The surface of acylphosphatase covered by this antibody Fv consisted mainly of two loops and the face of a helix. One loop carried a glutamine, a glycine and a phenylalanine, and the other a run of proline, alanine and serine. The helix added an arginine and an aspartate, with a strand asparagine nearby.

Target sequence: MVCKRVIVSGVVQGVFFRDSCRAEAAAQGVAGWVRNLPDGTVEAVFEGTPEAVERMVAWARVGPPAASVNGVAVRDEEPGGRGGFEVRPTP

Starting design: VH: QITLKESGPTLVKPTQTLTLTCTFSGFSVSAPGFQASWIRQPPGKALEWLASIFYDDQTFNNPSLKSRLTVTKDTSKNQVVLTMTNMDPVDTATYYCARTGVTRRWERIIDVWGQGTLVTVSS VL: DIQMTQSPSSLSTSVGDRVTITCRASQGIRNLLAWYQQKPGKAPKLLIYAASNLQSGVASRFSGSGSGTDFTFTISSLQPEDVATYFCQQNYGFHFTFGQGTKLEIK

Predicted structure:
Amino acid sequence: MVCKRVIVSGVVQGVFFRDSCRAEAAAQGVAGWVRNLPDGTVEAVFEGTPEAVERMVAWARVGPPAASVNGVAVRDEEPGGRGGFEVRPTP
Amino acid sequence: QITLKESGPTLVKPTQTLTLTCTFSGFSVSAPGFQASWIRQPPGKALEWLASIFYDDQTFNNPSLKSRLTVTKDTSKNQVVLTMTNMDPVDTATYYCARTGVTRRWERIIDVWGQGTLVTVSS
Amino acid sequence: DIQMTQSPSSLSTSVGDRVTITCRASQGIRNLLAWYQQKPGKAPKLLIYAASNLQSGVASRFSGSGSGTDFTFTISSLQPEDVATYFCQQNYGFHFTFGQGTKLEIK
């Protein structure tokens, strides 16, 4: 089990990024969460097998059709034993 | 069946604030994935997107009008509300509310439109 | 802003004719282009989404093609009920922009 935190930049809000991310995470068997940040970026945490988490990060570099992803910053974190995947409110 | 209906004044004087209400039937404005948009059409001219609001109250405004526009939700009435300040005769248009849906591939589409309401701005 | 340039602005042709309308985006929008029909005094009706996909309940004589910046809308055989204004709309990013429209009439 691995855990990665990502910050996605570009035109990534208002394009169903969070909802499509949740659907993709469910399909990949990845736990964690996704949220919009006030600075216009999207933040997510992906927890799962190394292969599934890598597929989620690769997905995040593209996003849903209307998104224009400029970059994905990735950091490793310790797995928290999460189940499920949720959309969180903007802080 | 999802339906949308715009309501509000049809005549506004220059400098006044316009408030329009869109009432949703058959779909909750609080449902996950909800997005609504306000779009206007001046007589004989192209459609212009004004603003959008999501189920979590996040909003996106047309940059050319950004400071003039406020969009809010009233979940108790299942309504979306547009406020547009400092109205001018050039703002005379039919104002539509619309729901933005998605395909299975997450392609955004405007799938339901209200019937529109003509707002005239004159002295 | 992504500008949508549509041509022609108006078109008059005969029942049964093939109609072609084009739309050009000021930058690449992938396939994120929709076509609408609008009759006088009515709200727009979605015909085509994602450049080429026919909306449910829309007649098969309507079609679309293109990607990137150049898009085409076609009516294979014009019917009397197709008299309307047609316009494109891009939905790349959060901003929607619309073409100026093509007024279609029957001779």

All structures and outcomes described here were computed, and none came from a binding experiment. Binder residues are marked HC for the heavy chain or LC for the light chain, and unmarked residues belong to the target. Numbering is sequential along each chain and follows no antibody scheme. Each variant was made from, and compared with, the best design so far, called the reference.

The first variant combined HC Q35R, F54T and F60H, and the modelled interaction became much weaker. In the starting design, HC Gln35 lay against Phe16, HC Phe54 against Gly14, and HC Phe60 across Gln13 and Gly14. The variant could not be placed reliably on the target, so its contacts were unknown, and no single substitution could be blamed.

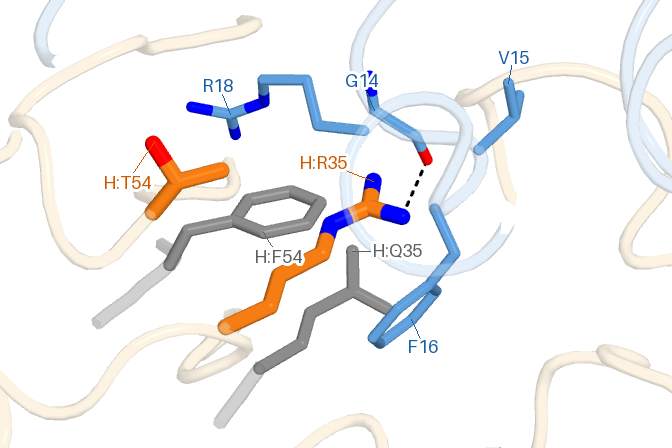
HC Q35R and F54T near target Gly14, Val15, Phe16 and Arg18, with old side chains in gray, new ones in orange and target residues in blue. Each close-up shows one of several predicted models, with close polar atoms joined by dashes; the discussion ignores those that don't recur across predictions.

HC F54S alone was predicted to be helpful, and this variant became the reference. The phenylalanine had rested on Gly14, whereas the serine only grazed Arg18. Elsewhere, HC Trp106 lost contact with Ala23. These contacts did not explain the gain, although a small polar residue may have been easier to accommodate beside Arg18 than an aromatic ring.

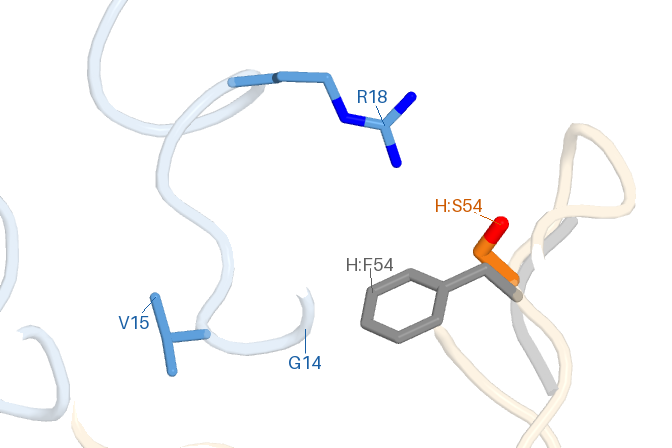
HC F54S beside target Gly14, Val15 and Arg18.

With LC L32Y and G93L, the antibody was far less likely to bind, by the model. LC Leu32 had covered Pro65 and Ala66, while LC Gly93 had formed a main-chain hydrogen bond with the backbone of Ala66. No dependable pose emerged for the variant. Both substitutions added bulk where the light chain closely approached this loop, which made crowding a plausible cause.

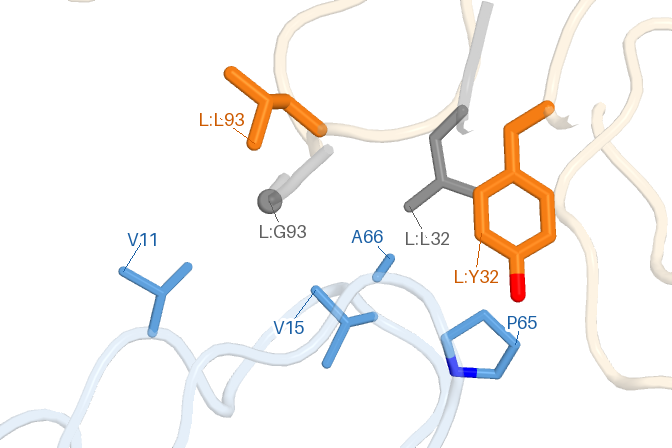
LC L32Y and G93L with target Val11, Val15, Pro65 and Ala66.

Pairing HC Q35L with LC L32Y gave a variant that was greatly inferior by the score. HC Leu35 still met Phe16, though it lacked the polar amide of glutamine. LC Tyr32 lay against Pro65 and hydrogen-bonded to its backbone, but gave up the contact with Ala66. Further away, HC Gln58 lost its hold on Asn36, and HC Glu107 left Pro65. The new hydrogen bond apparently could not offset the wider disturbance.

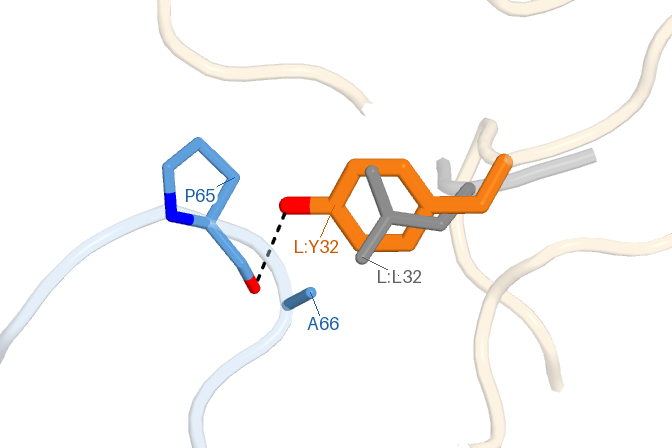
LC L32Y next to target Pro65 and Ala66.

HC G33N and V102I together weakened the modelled interaction. HC Asn33, like the glycine, only brushed Phe16 and Asp19, and HC Ile102 met Phe16 as the valine had. HC Trp106 regained Ala23, while LC Tyr92 lost Ala66. Neither larger side chain found a new partner, but the contacts offered no clear reason for the decline.

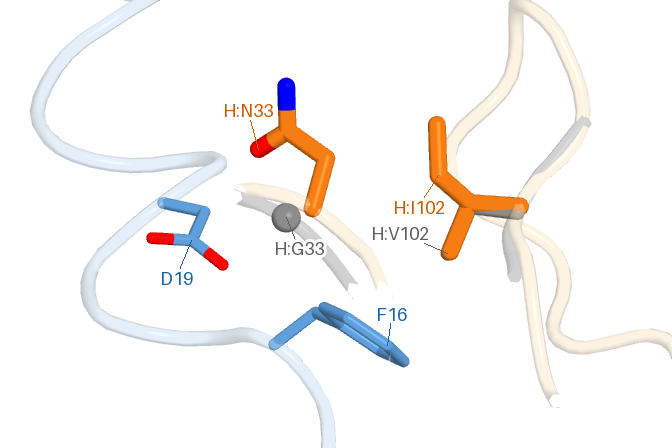
HC G33N and V102I near target Phe16 and Asp19.

A variant carrying HC G33R and Q58D was superior by the score, and both substitutions passed into the reference. HC Arg33 lay against Asp19, which the glycine had scarcely reached. HC Asp58 kept the hydrogen bond that glutamine had made to Asn36, and added a salt bridge to Arg18 and a hydrogen bond to Thr90. A carboxylate was a natural match for this group of a positive charge and hydrogen-bond donors, although the comparison did not separate the two substitutions.

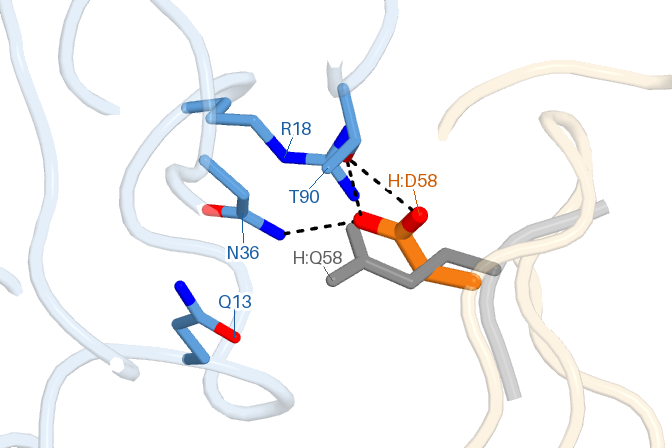
HC Q58D among target Gln13, Arg18, Asn36 and Thr90.

The combination of HC Q35N, HC D58T and LC G93M was predicted to be very harmful. In the reference, HC Gln35 hydrogen-bonded to the backbone of Gly14 and lay against Phe16, but the shorter asparagine hardly reached either. HC Thr58 rested on Gln13 and Gly14 without the polar network of the aspartate, and LC Met93 lost the backbone bond to Ala66.

The binder also shifted on the target. HC Arg33 gained contact with Phe16 and a salt bridge to Asp19, HC Tyr55 moved its hydrogen bond from Asp19 to Arg18, and HC Phe60 left Gln13. The new pairings seemed a poor exchange for those surrendered.

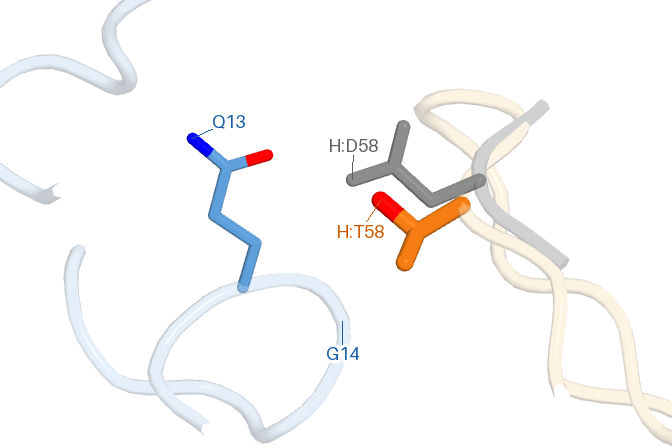
HC D58T near target Gln13 and Gly14, with the old binder laid onto the new pose.

HC R33W with F60Y made binding less likely, by the model. HC Trp33 lay against Asp19 as the arginine had, and HC Tyr60 kept the ring contacts with Gln13 and Gly14 while adding a hydrogen bond to Asn36. The contacts alone did not account for the result. Possibly the indole was too bulky for its site, or the new hydroxyl intruded on the polar group around HC Asp58.

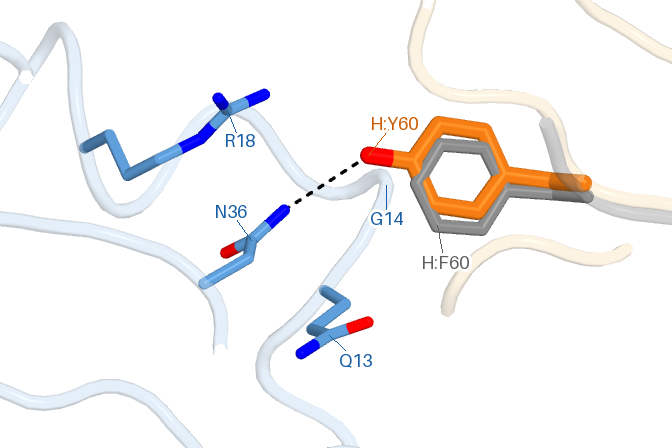
HC F60Y with target Gln13, Gly14, Arg18 and Asn36.

When HC R33G was combined with LC Y92L and F94N, the modelled interaction grew stronger, and all three substitutions were carried forward. The return to HC Gly33 gave up close contact with Asp19, so the arginine was dispensable in this setting. LC Leu92 covered Ala66 as the tyrosine had. LC Asn94 stayed against Gly14 and added a hydrogen bond to the backbone of Gln13, which a phenylalanine side chain could not supply. Elsewhere, LC Arg30 gained a hydrogen bond to Ser68, and HC Trp106 exchanged Pro65 for Ala23. The smaller residues may have let the loops settle together more comfortably.

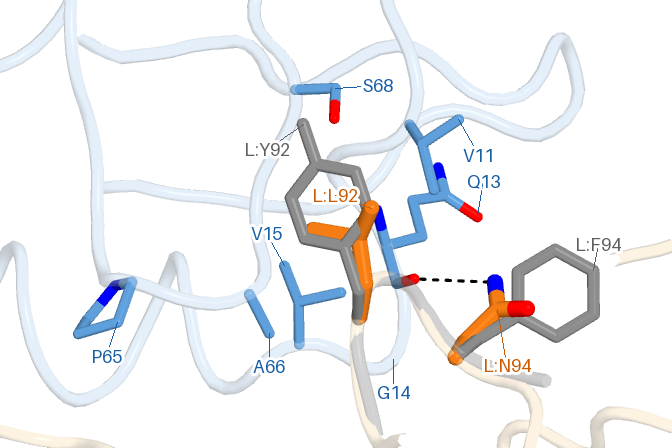
LC F94N and Y92L facing target Gln13, Gly14, Pro65, Ala66 and Ser68.

LC R30K together with N94F was predicted to be harmless but brought no gain, and the reference was kept. LC Lys30 preserved the hydrogen bonds to the backbone of Pro65 and Ala67, though not the one to Ser68. LC Phe94 retained Gly14 and lost the bond to Gln13. Neither missing bond therefore appeared essential.

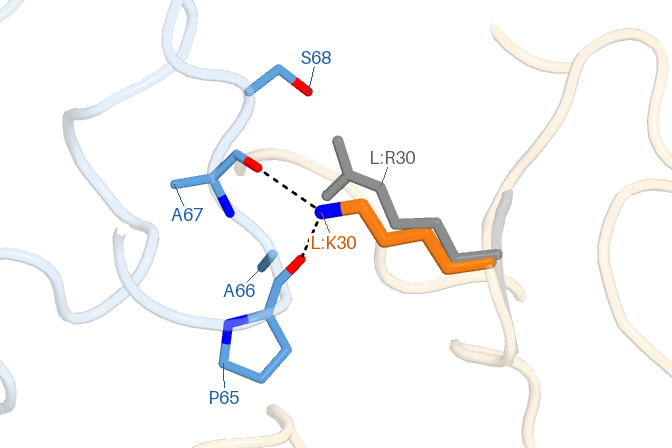
LC R30K beside target Pro65, Ala66, Ala67 and Ser68.

Restoring both aromatic residues, through LC L92Y and N94F, produced a variant that was inferior by the score. The rings still met Ala66 and Gly14, respectively, but the bond to Gln13 disappeared, HC Arg108 lost Ala66, and LC Arg30 lost Ser68. Because LC N94F had been tolerated in the preceding variant, the tyrosine was the likelier cause, perhaps by displacing its neighbours. An effect requiring both rings remained possible.

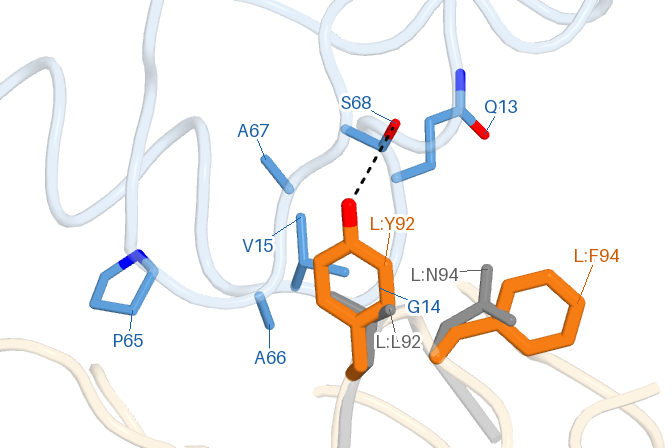
LC N94F and L92Y with target Gln13 to Val15 and Pro65 to Ser68.

HC G33L, HC W106G and LC G93F left the modelled interaction far weaker. HC Trp106 had spanned Phe16, Asp19, Ser20 and Ala23, a broad surface that glycine could not cover. The other substitutions put bulk at the marginal contact of HC Gly33 and at the backbone pairing of LC Gly93 with Ala66. The variant had no trustworthy pose, and the damage could not be apportioned.

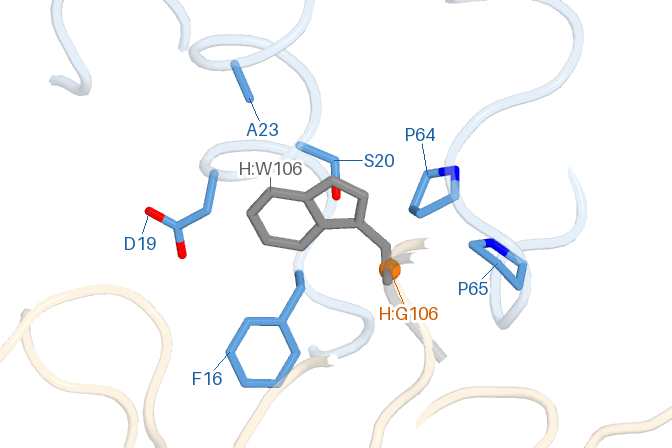
HC W106G with target Phe16, Asp19, Ser20, Ala23, Pro64 and Pro65.

The pair LC R30S and L32I was predicted to be harmful. LC Arg30 had reached Ser68 and the backbone of Pro65 and Ala67, whereas the short serine made no lasting contact. LC Ile32 kept Pro65 but lost Ala66, possibly because isoleucine branches closer to the main chain than leucine does. Both substitutions thus reduced coverage of the same loop.

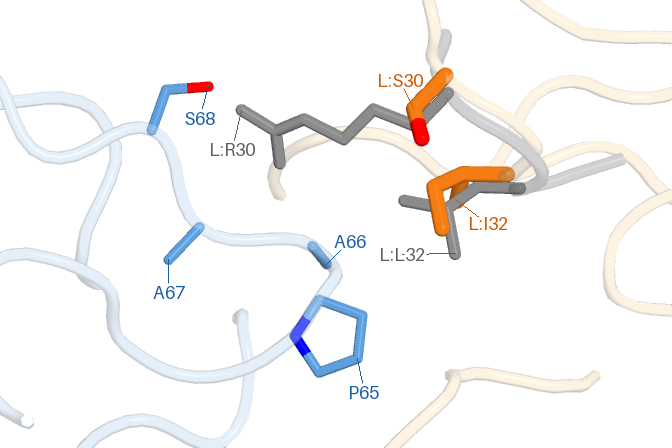
LC R30S and L32I along target Pro65, Ala66, Ala67 and Ser68.

On its own, LC R30K left the modelled interaction essentially unchanged, and arginine stayed in the reference. Lysine again bonded to the backbone of Pro65 and Ala67 and missed Ser68. This isolated change suggested that the Ser68 bond contributed little, and that either long, positively charged donor could serve the backbone carbonyls.

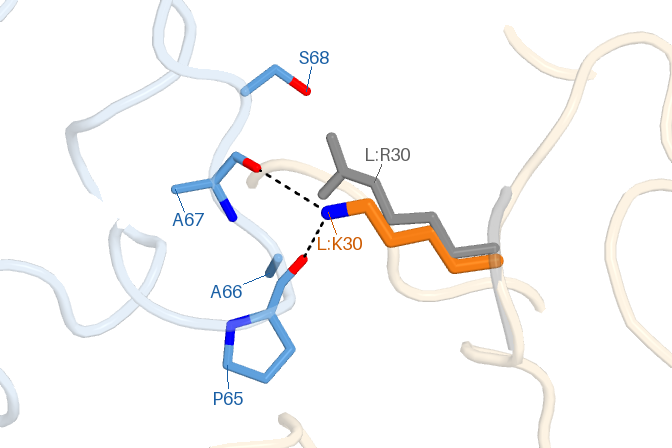
LC R30K and the target loop from Pro65 to Ser68.

A variant with HC T100M, HC R108L and LC L32I was less likely to bind, by the model. HC Met100 made fuller contact with Phe16 than the threonine had, and HC Leu108 kept the arginine's contacts with Phe16 and Ala66. However, LC Ile32 again lost Ala66, HC Gln35 lost its bond to the Gly14 backbone, and HC Tyr55 parted from Asp19. Extra nonpolar contact at Phe16 may have come at the expense of nearby polar interactions, although LC L32I could also have been responsible.

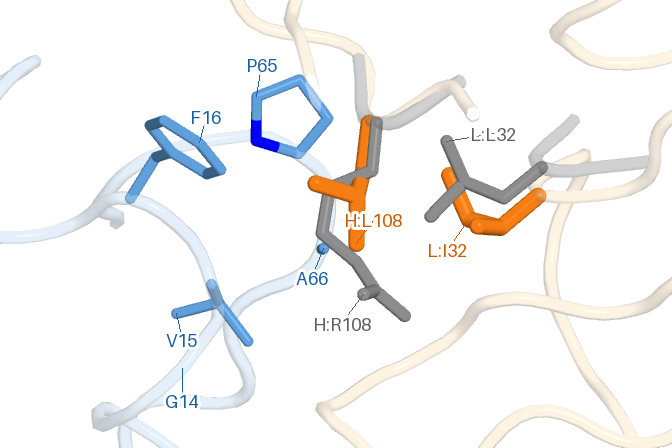
HC R108L and LC L32I near target Gly14, Val15, Phe16, Pro65 and Ala66.

The best design overall was the reference established by the ninth variant. It differed from the start by HC F54S, HC Q58D, LC Y92L and LC F94N, with HC position 33 back at glycine. It was far superior to the start by the score, and its interface was predicted with confidence.

Final design: VH: QITLKESGPTLVKPTQTLTLTCTFSGFSVSAPGFQASWIRQPPGKALEWLASISYDDDTFNNPSLKSRLTVTKDTSKNQVVLTMTNMDPVDTATYYCARTGVTRRWERIIDVWGQGTLVTVSS VL: DIQMTQSPSSLSTSVGDRVTITCRASQGIRNLLAWYQQKPGKAPKLLIYAASNLQSGVASRFSGSGSGTDFTFTISSLQPEDVATYFCQQNLGNHFTFGQGTKLEIK

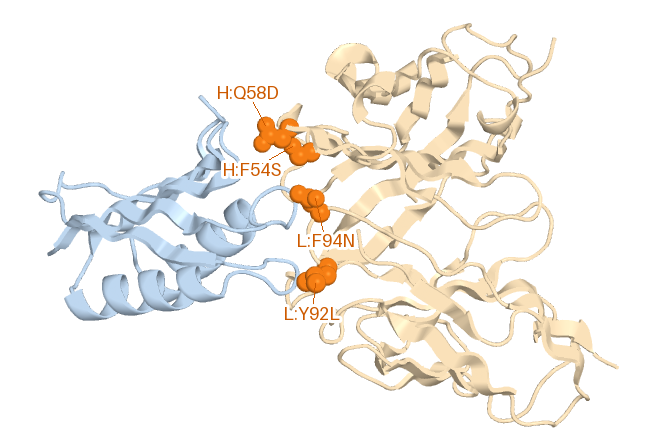
The whole final complex, with the target in pale blue, the binder in pale orange and the side chains that differ from the start as orange spheres.

The predictions favored a binder that surrounded Phe16 while satisfying the polar groups nearby. HC Val102, Trp106 and Arg108 lay against that ring, with the large tryptophan extending along the helix, and HC Gln35 was long enough both to meet Phe16 and to bond to the Gly14 backbone. Arg18 was matched by carboxylates at HC 56 and 58, the latter also serving Asn36 and Thr90. A small serine was preferred to phenylalanine at HC 54, while HC Tyr55 bonded to Asp19 and HC Phe60 covered Gln13 and Gly14. The loop from Pro65 to Ser68 was best met by arginine or lysine at LC 30, leucines at LC 32 and 92, and glycine at LC 93. At LC 94, asparagine offered a bond to the target backbone, but phenylalanine was tolerated.

The changes to avoid were inferred from combined substitutions and were therefore less certain individually. Predicted binding fell in every variant that put a bulky side chain at LC 93, replaced HC Gln35, HC Phe60 or LC Leu32, removed the ring of HC Trp106 or the charge of HC Asp58, or shortened LC 30 to serine.